# Substitutions in a nanobody against ribosomal protein uS8

The target was small ribosomal subunit protein uS8 from *Verminephrobacter eiseniae*: MSMSDPIADLLTRIRNAQMVAKPTVMVPSSKVKVAIAQVLKDEGYIDGFQVKTEAGKSELEIALKYYAGRPVIERIERVSRPGLRVYKGRDAIPQVMNGLGVAIVTTPKGVMTDRKARATGVGGEVLCYVA

The starting nanobody, numbered sequentially along its chain, was: EVQLVESGGGLVKPGGSLRLSCAASGFTFSDYAMAWFRQAPGKEREFVSAITRSGLIRYADSVKGRFTISRDNAKNSLYLQMNSLRAEDTAVYYCAASNLRGAGGSIDYWGQGTLVTVSS

The predicted pose of the binder on its target:
Amino acid sequence: MSMSDPIADLLTRIRNAQMVAKPTVMVPSSKVKVAIAQVLKDEGYIDGFQVKTEAGKSELEIALKYYAGRPVIERIERVSRPGLRVYKGRDAIPQVMNGLGVAIVTTPKGVMTDRKARATGVGGEVLCYVA
Amino acid sequence: EVQLVESGGGLVKPGGSLRLSCAASGFTFSDYAMAWFRQAPGKEREFVSAITRSGLIRYADSVKGRFTISRDNAKNSLYLQMNSLRAEDTAVYYCAASNLRGAGGSIDYWGQGTLVTVSS
């Protein structure tokens, strides 16, 4: 299940790492995962990330962020998946959680938040919701 | 009983400032995301700003740079500093709370609202 959806695998590894208060999580790197991590960093959900290459393998390391012993990422949910893709036009991208969270959207102009996609005037595939 | 009580609304001239407060009780304030919404006459209620339990802040594009949200967990209070007010900011402003666990991150509690009127 999660192996056929590498994005879902990333989100699950984040949730699992947070449940046991790990400082970092490692996943196989990919362009889309790095782009998601960049949005998470820019929005303040993680402390940072880096790509490490050892023996020809690239791993994405994400530094998880905690406040008062609790994860800063309170919810992170897969939206579009291989068996059921979710595309939204620029005017159809919904406010996530009444505005309390963000959608991460892949667009022709890059991976970005729902707010930036609307401001840029593009639509795209909704990858995940984060709050 | 959960209560969210807004205050600080009033009449102000364009370009002026107001500070809204929301006093919360009946729940563990520090565990909740807090938000401001507003509703102008004849319009749907709209998101203004939010601050999560960890201090992450969001603003609607229409208020970014003019409004500042903050919270004080020791006082169970949420604030909205509104500067450079415009006629378009005229609305009833609502305090809202969510623990982000409901479907779609639904709002768990709403306040009664405080009226802000921006007029010459």

All structures and outcomes described here were computed, and none was measured.

## Design 1: p.Leu100Met

In the binder's CDR3, Leu100 lay against target Glu74, Leu100 and Ala131. Introducing p.Leu100Met greatly decreased predicted affinity, and the starting design was retained. Methionine exchanged target Leu100 for Met97, while binder Ser54 lost its packing. The site may have suited branched leucine better than a flexible chain.

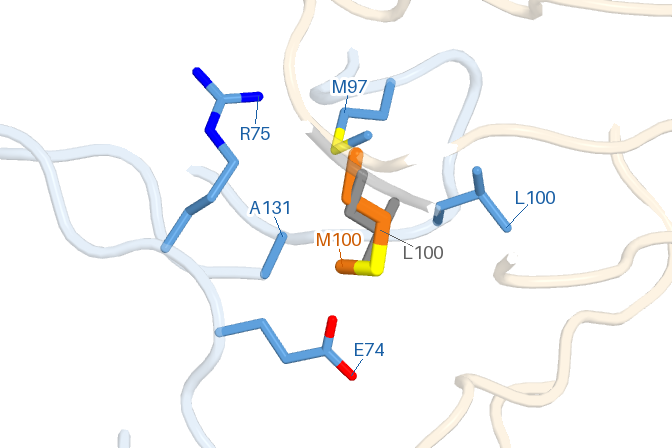
The p.Leu100Met substitution (old side chain gray, new orange) with target Glu74, Arg75, Met97, Leu100 and Ala131 (blue). In every panel, a dashed line is a polar contact in that particular model; the text goes by what most predictions agree on, which may be fewer bonds.

## Design 2: p.Asp31Gln

Asp31 in CDR1 formed a salt bridge with target Arg70. Predicted binding after p.Asp31Gln was essentially unchanged, so aspartate stayed. Neutral glutamine only grazed Arg70, but binder Arg58 gained a salt bridge with target Glu43, possibly compensating.

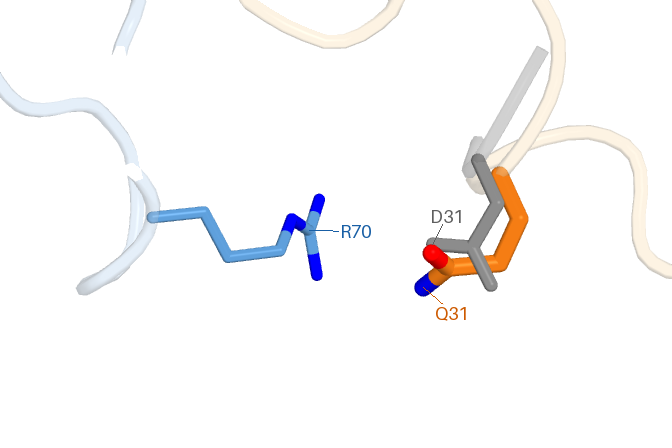
The p.Asp31Gln substitution beside target Arg70.

## Design 3: p.Gly55Arg

Gly55 in CDR2 had no consistent contact with the target. The model indicated improved binding for p.Gly55Arg, making this the best design so far. Arginine lay against target Tyr67 and hydrogen-bonded to it, and binder Arg58 paired with target Glu43. The gain probably came from reaching a surface that glycine could not.

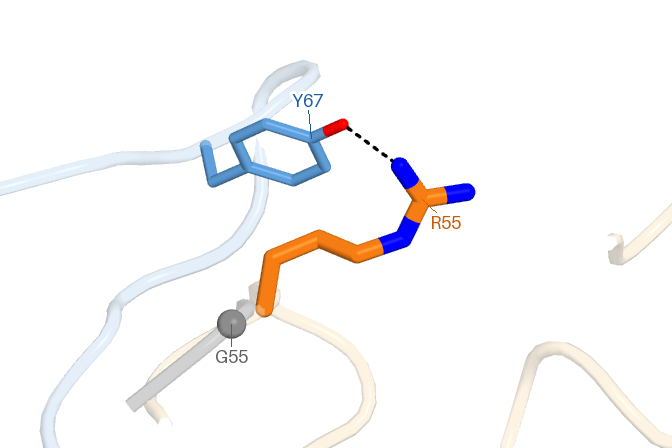
The p.Gly55Arg substitution beside target Tyr67.

## Design 4: p.Gly102Tyr and p.Gly104Ser

In CDR3, the Gly102 backbone hydrogen-bonded to target Arg75, and Gly104 brushed target Met97 and Asn98. Binding was evaluated for p.Gly102Tyr with p.Gly104Ser, which hurt predicted binding and were dropped. Neither new side chain made much contact, and binder positions 100 and 102 lost their backbone bonds to Arg75. Either substitution may have distorted the loop.

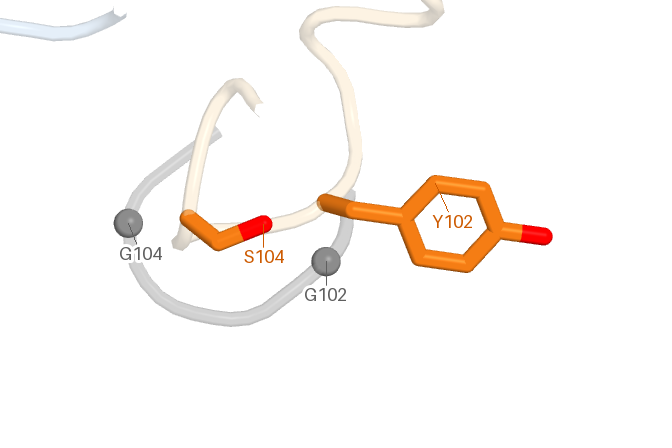
The p.Gly102Tyr and p.Gly104Ser substitutions, with no target residue near enough to show.

## Design 5: p.Arg53Asp and p.Leu100Phe

Arg53 in CDR2 lay against target Arg70 and formed a salt bridge with target Glu74, which binder Leu100 also touched. Adding p.Arg53Asp and p.Leu100Phe was predicted to make binding much weaker, and neither was kept. The complex could not be modelled reliably, so repulsion between aspartate and Glu74, or crowding by phenylalanine, remained conjecture.

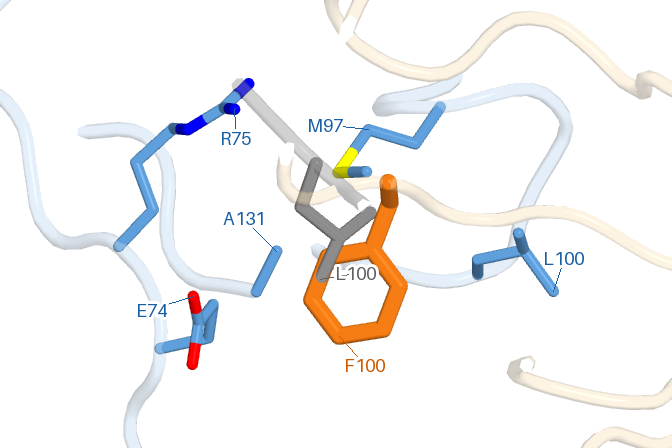
The p.Leu100Phe substitution with target Glu74, Arg75, Met97, Leu100 and Ala131.

## Design 6: p.Ser54Ala, p.Ala103Leu and p.Ile107Met

Ser54 in CDR2 touched target Tyr67 and Val72. In CDR3, Ala103 had no stable partner, and Ile107 skimmed target Asn98 and Leu100. With p.Ser54Ala, p.Ala103Leu and p.Ile107Met on the binder, predicted binding was slightly up against the best design so far, and all three were carried forward.

Ala54 kept only Val72. Leu103 settled against target Arg75, Glu77, Val96, Met97 and Tyr129, while Met107 met target Met97 and Leu100 and bonded through its backbone to Asn98. The added nonpolar packing plausibly outweighed losses elsewhere, including the binder's Asp31 salt bridge, but no single substitution could be credited.

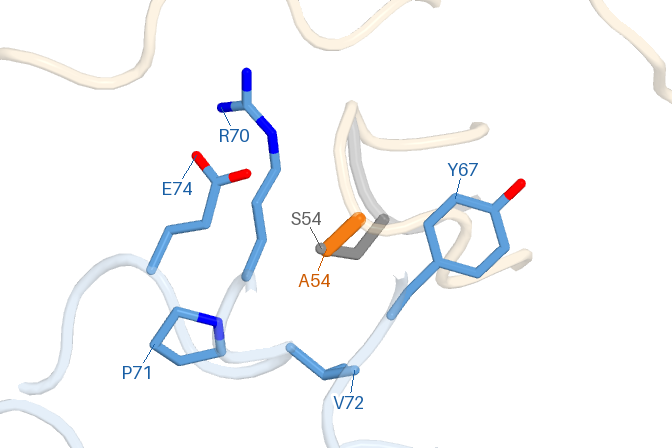
The p.Ser54Ala substitution with target Tyr67, Arg70, Pro71, Val72 and Glu74.

## Design 7: p.Arg58Ile and p.Gly105Met

Arg58 in CDR2 paired with target Glu43 and hydrogen-bonded to the target backbone at Gly99 and Leu100. Gly105 in CDR3 grazed target Met97 and Asn98. Introducing p.Arg58Ile and p.Gly105Met decreased predicted affinity, and both were discarded. Met105 reached target Pro94, Val96 and Tyr129, but isoleucine lost all of arginine's polar bonds, probably the greater effect.

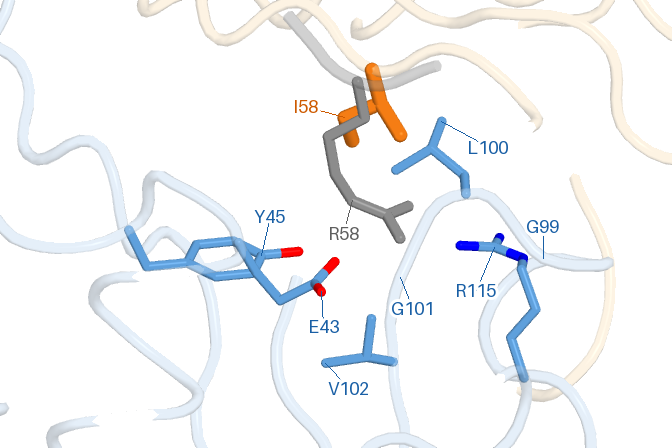
The p.Arg58Ile substitution with target residues including Glu43, Gly99 and Leu100.

## Design 8: p.Arg58His

Binder Arg58 made those same bonds while lying near the like charge of target Arg115. Predicted binding after p.Arg58His alone was sharply reduced, so arginine stayed. Histidine hydrogen-bonded to target Tyr45 and the target Leu100 backbone but made no salt bridge with Glu43, suggesting that arginine's charge and reach mattered.

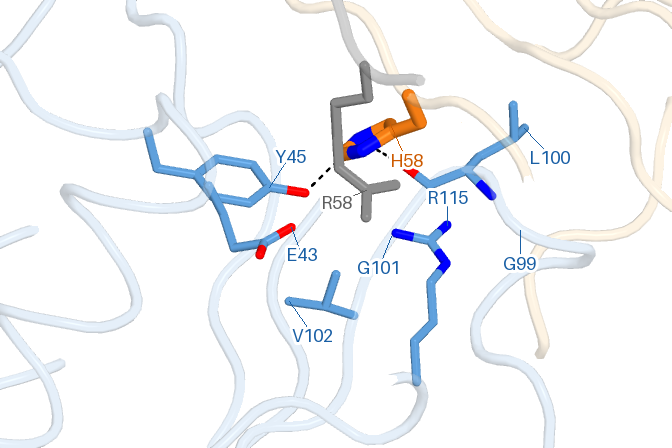
The p.Arg58His substitution with target residues including Glu43, Tyr45, Leu100 and Arg115.

## Design 9: p.Leu100Trp, p.Arg101Gln and p.Met107Trp

Binder Leu100 touched target Glu74 and Ala131, the neighbouring Arg101 backbone bonded to target Arg75, and Met107 rested on target Met97 and Leu100. The model indicated severely impaired binding for p.Leu100Trp, p.Arg101Gln and p.Met107Trp together, and none was kept. Both tryptophans made contacts, but Gln101 lost the backbone bond and binder Leu103 left target Val96 and Tyr129. The bulky rings may have displaced CDR3.

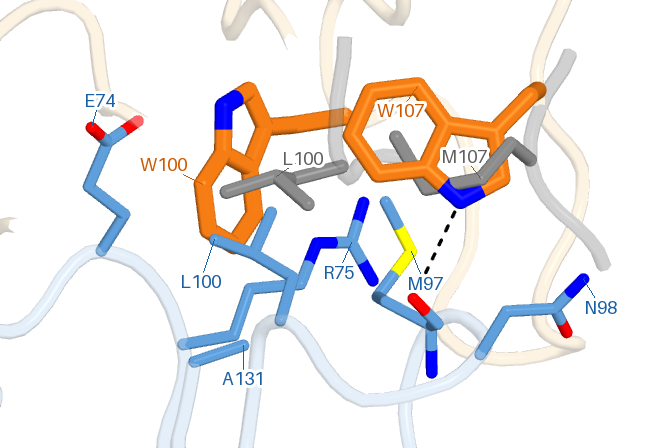
The p.Leu100Trp and p.Met107Trp substitutions with target Glu74, Arg75, Met97, Asn98, Leu100 and Ala131.

## Design 10: p.Ser106Gly and p.Met107Leu

In CDR3, Ser106 lightly touched target Met97 and Asn98, both of which Met107 also engaged. Binding was evaluated for p.Ser106Gly with p.Met107Leu, which neither helped nor hurt in the prediction and were not adopted. Leu107 lost the backbone bond to Asn98 but still covered target Met97 and Leu100, which apparently sufficed.

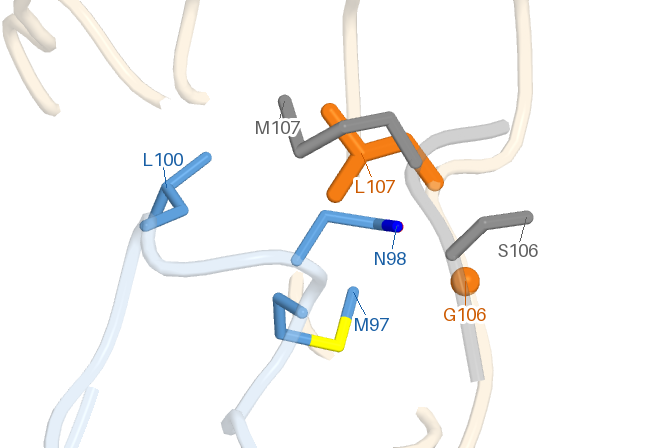
The p.Ser106Gly and p.Met107Leu substitutions with target Met97, Asn98 and Leu100.

## Design 11: p.Arg55Leu, p.Leu56Val and p.Arg58Ala

In CDR2, Arg55 bonded to target Tyr67, Leu56 covered target Gly44, Tyr45 and Val72, and Arg58 paired with target Glu43. Adding p.Arg55Leu, p.Leu56Val and p.Arg58Ala was predicted to make binding far weaker, and all were rejected. Leu55 touched Tyr67 without a hydrogen bond, Val56 kept only Tyr45, and Ala58 scarcely reached the target. Losing Arg58 probably contributed, as design 8 suggested.

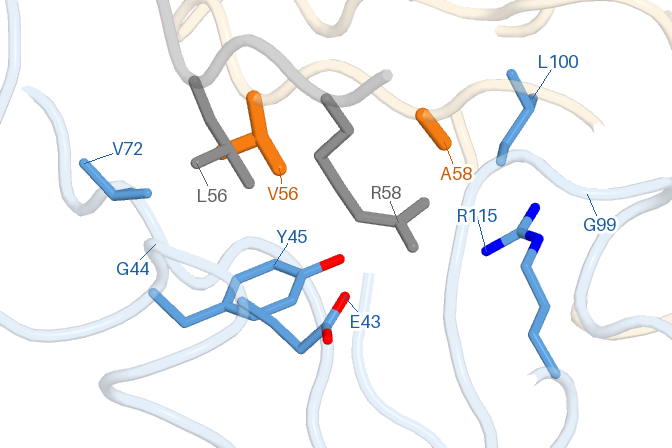
The p.Leu56Val and p.Arg58Ala substitutions with target residues including Glu43, Gly44, Tyr45 and Val72.

## Design 12: p.Gly102Trp and p.Leu103Ile

Binder Gly102 now only brushed target Met97, while Leu103 occupied the target patch around Val96 and Tyr129. With p.Gly102Trp and p.Leu103Ile on the binder, predicted binding was up, and this became the best design so far. Ile103 kept leucine's partners and added target Ala131, whereas Trp102 hardly touched Met97. Binder Asp31 regained its salt bridge and binder Leu100 reached Met97, so the benefit may have been indirect.

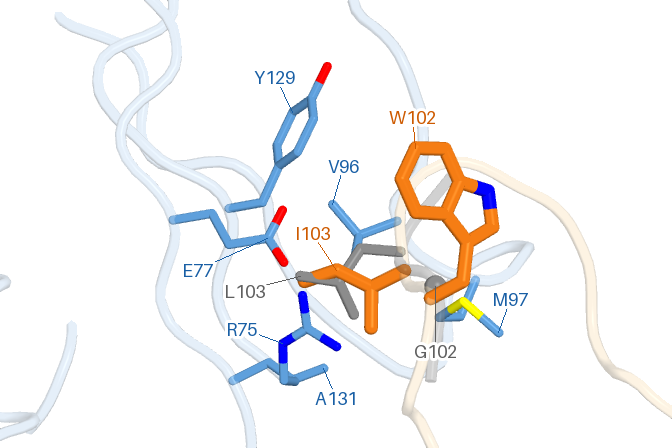
The p.Gly102Trp and p.Leu103Ile substitutions with target Arg75, Glu77, Val96, Met97, Tyr129 and Ala131.

## Design 13: p.Asp31Glu, p.Ser98Ala and p.Ile103Leu

Binder Asp31 paired with target Arg70, Ser98 in CDR3 grazed target Met97, and Ile103 filled the patch around target Tyr129. Introducing p.Asp31Glu, p.Ser98Ala and p.Ile103Leu left predicted affinity about the same, and none was retained. Glu31 preserved the salt bridge, Ala98 remained peripheral, and Leu103 added target Val130. These conservative changes seemingly preserved the chemistry that mattered.

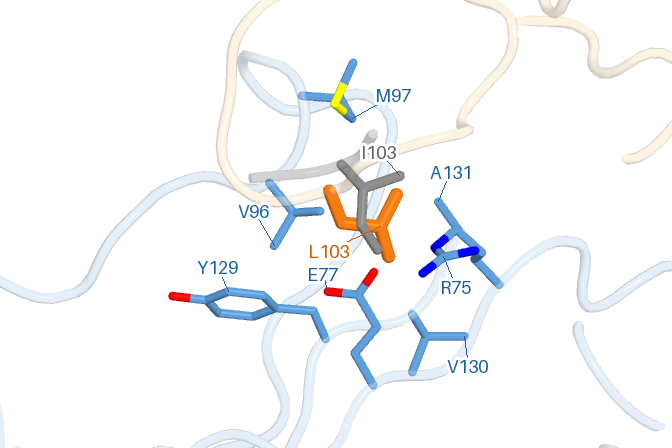
The p.Ile103Leu substitution with target residues including Val96, Met97, Tyr129 and Val130.

## Design 14: p.Ile103Leu

Binder Ile103 contacted target Arg75, Glu77, Val96, Met97, Tyr129 and Ala131. Predicted binding after p.Ile103Leu alone was essentially unchanged, so isoleucine stayed. Leucine covered the same residues plus Val130. This equivalence pointed to Trp102 as the likelier source of the gain in design 12, although its sparse contacts did not explain why.

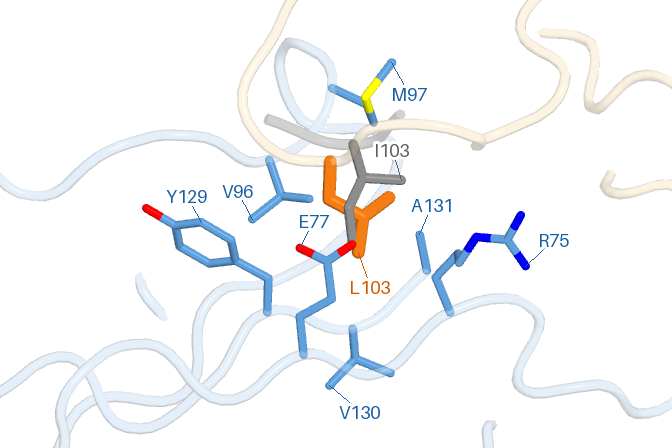
The lone p.Ile103Leu substitution with target residues including Arg75, Glu77, Tyr129, Val130 and Ala131.

## The final design and the target's preferences

Design 12 was the best overall, with predicted binding far better than at the start. It carried p.Ser54Ala, p.Gly55Arg, p.Gly102Trp, p.Ala103Ile and p.Ile107Met.

Its sequence was: EVQLVESGGGLVKPGGSLRLSCAASGFTFSDYAMAWFRQAPGKEREFVSAITRARLIRYADSVKGRFTISRDNAKNSLYLQMNSLRAEDTAVYYCAASNLRWIGGSMDYWGQGTLVTVSS

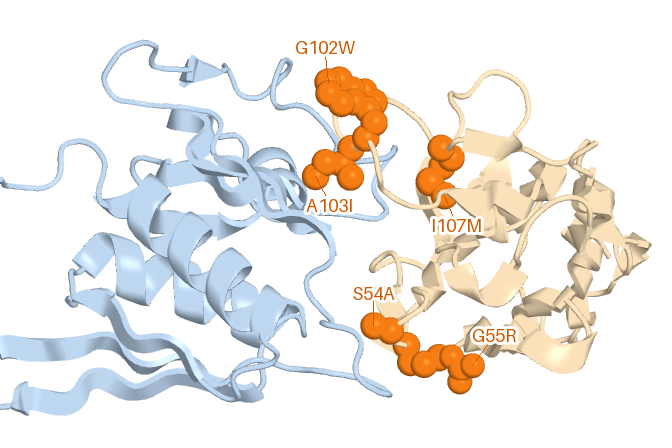
The final complex, with the target pale blue, the binder pale orange and the substituted side chains as orange spheres.

In CDR2, the predictions favored arginine at 58 for target Glu43 and at 55 for target Tyr67. Arg53, paired with target Glu74, and Leu56, against target Tyr45, also carried the interface, though neither was tested alone. In CDR3, the predictions favored leucine at 100, probably tryptophan at 102, isoleucine or leucine at 103, and methionine or leucine at 107, giving nonpolar cover around target Met97. Framework Phe37, Phe47 and Trp110 lined the adjoining target loop, while the salt bridge from binder position 31 appeared dispensable.

The predictions argued against replacing binder Arg58 or Leu100. Every design that did so had weaker predicted binding, even when it gained new contacts.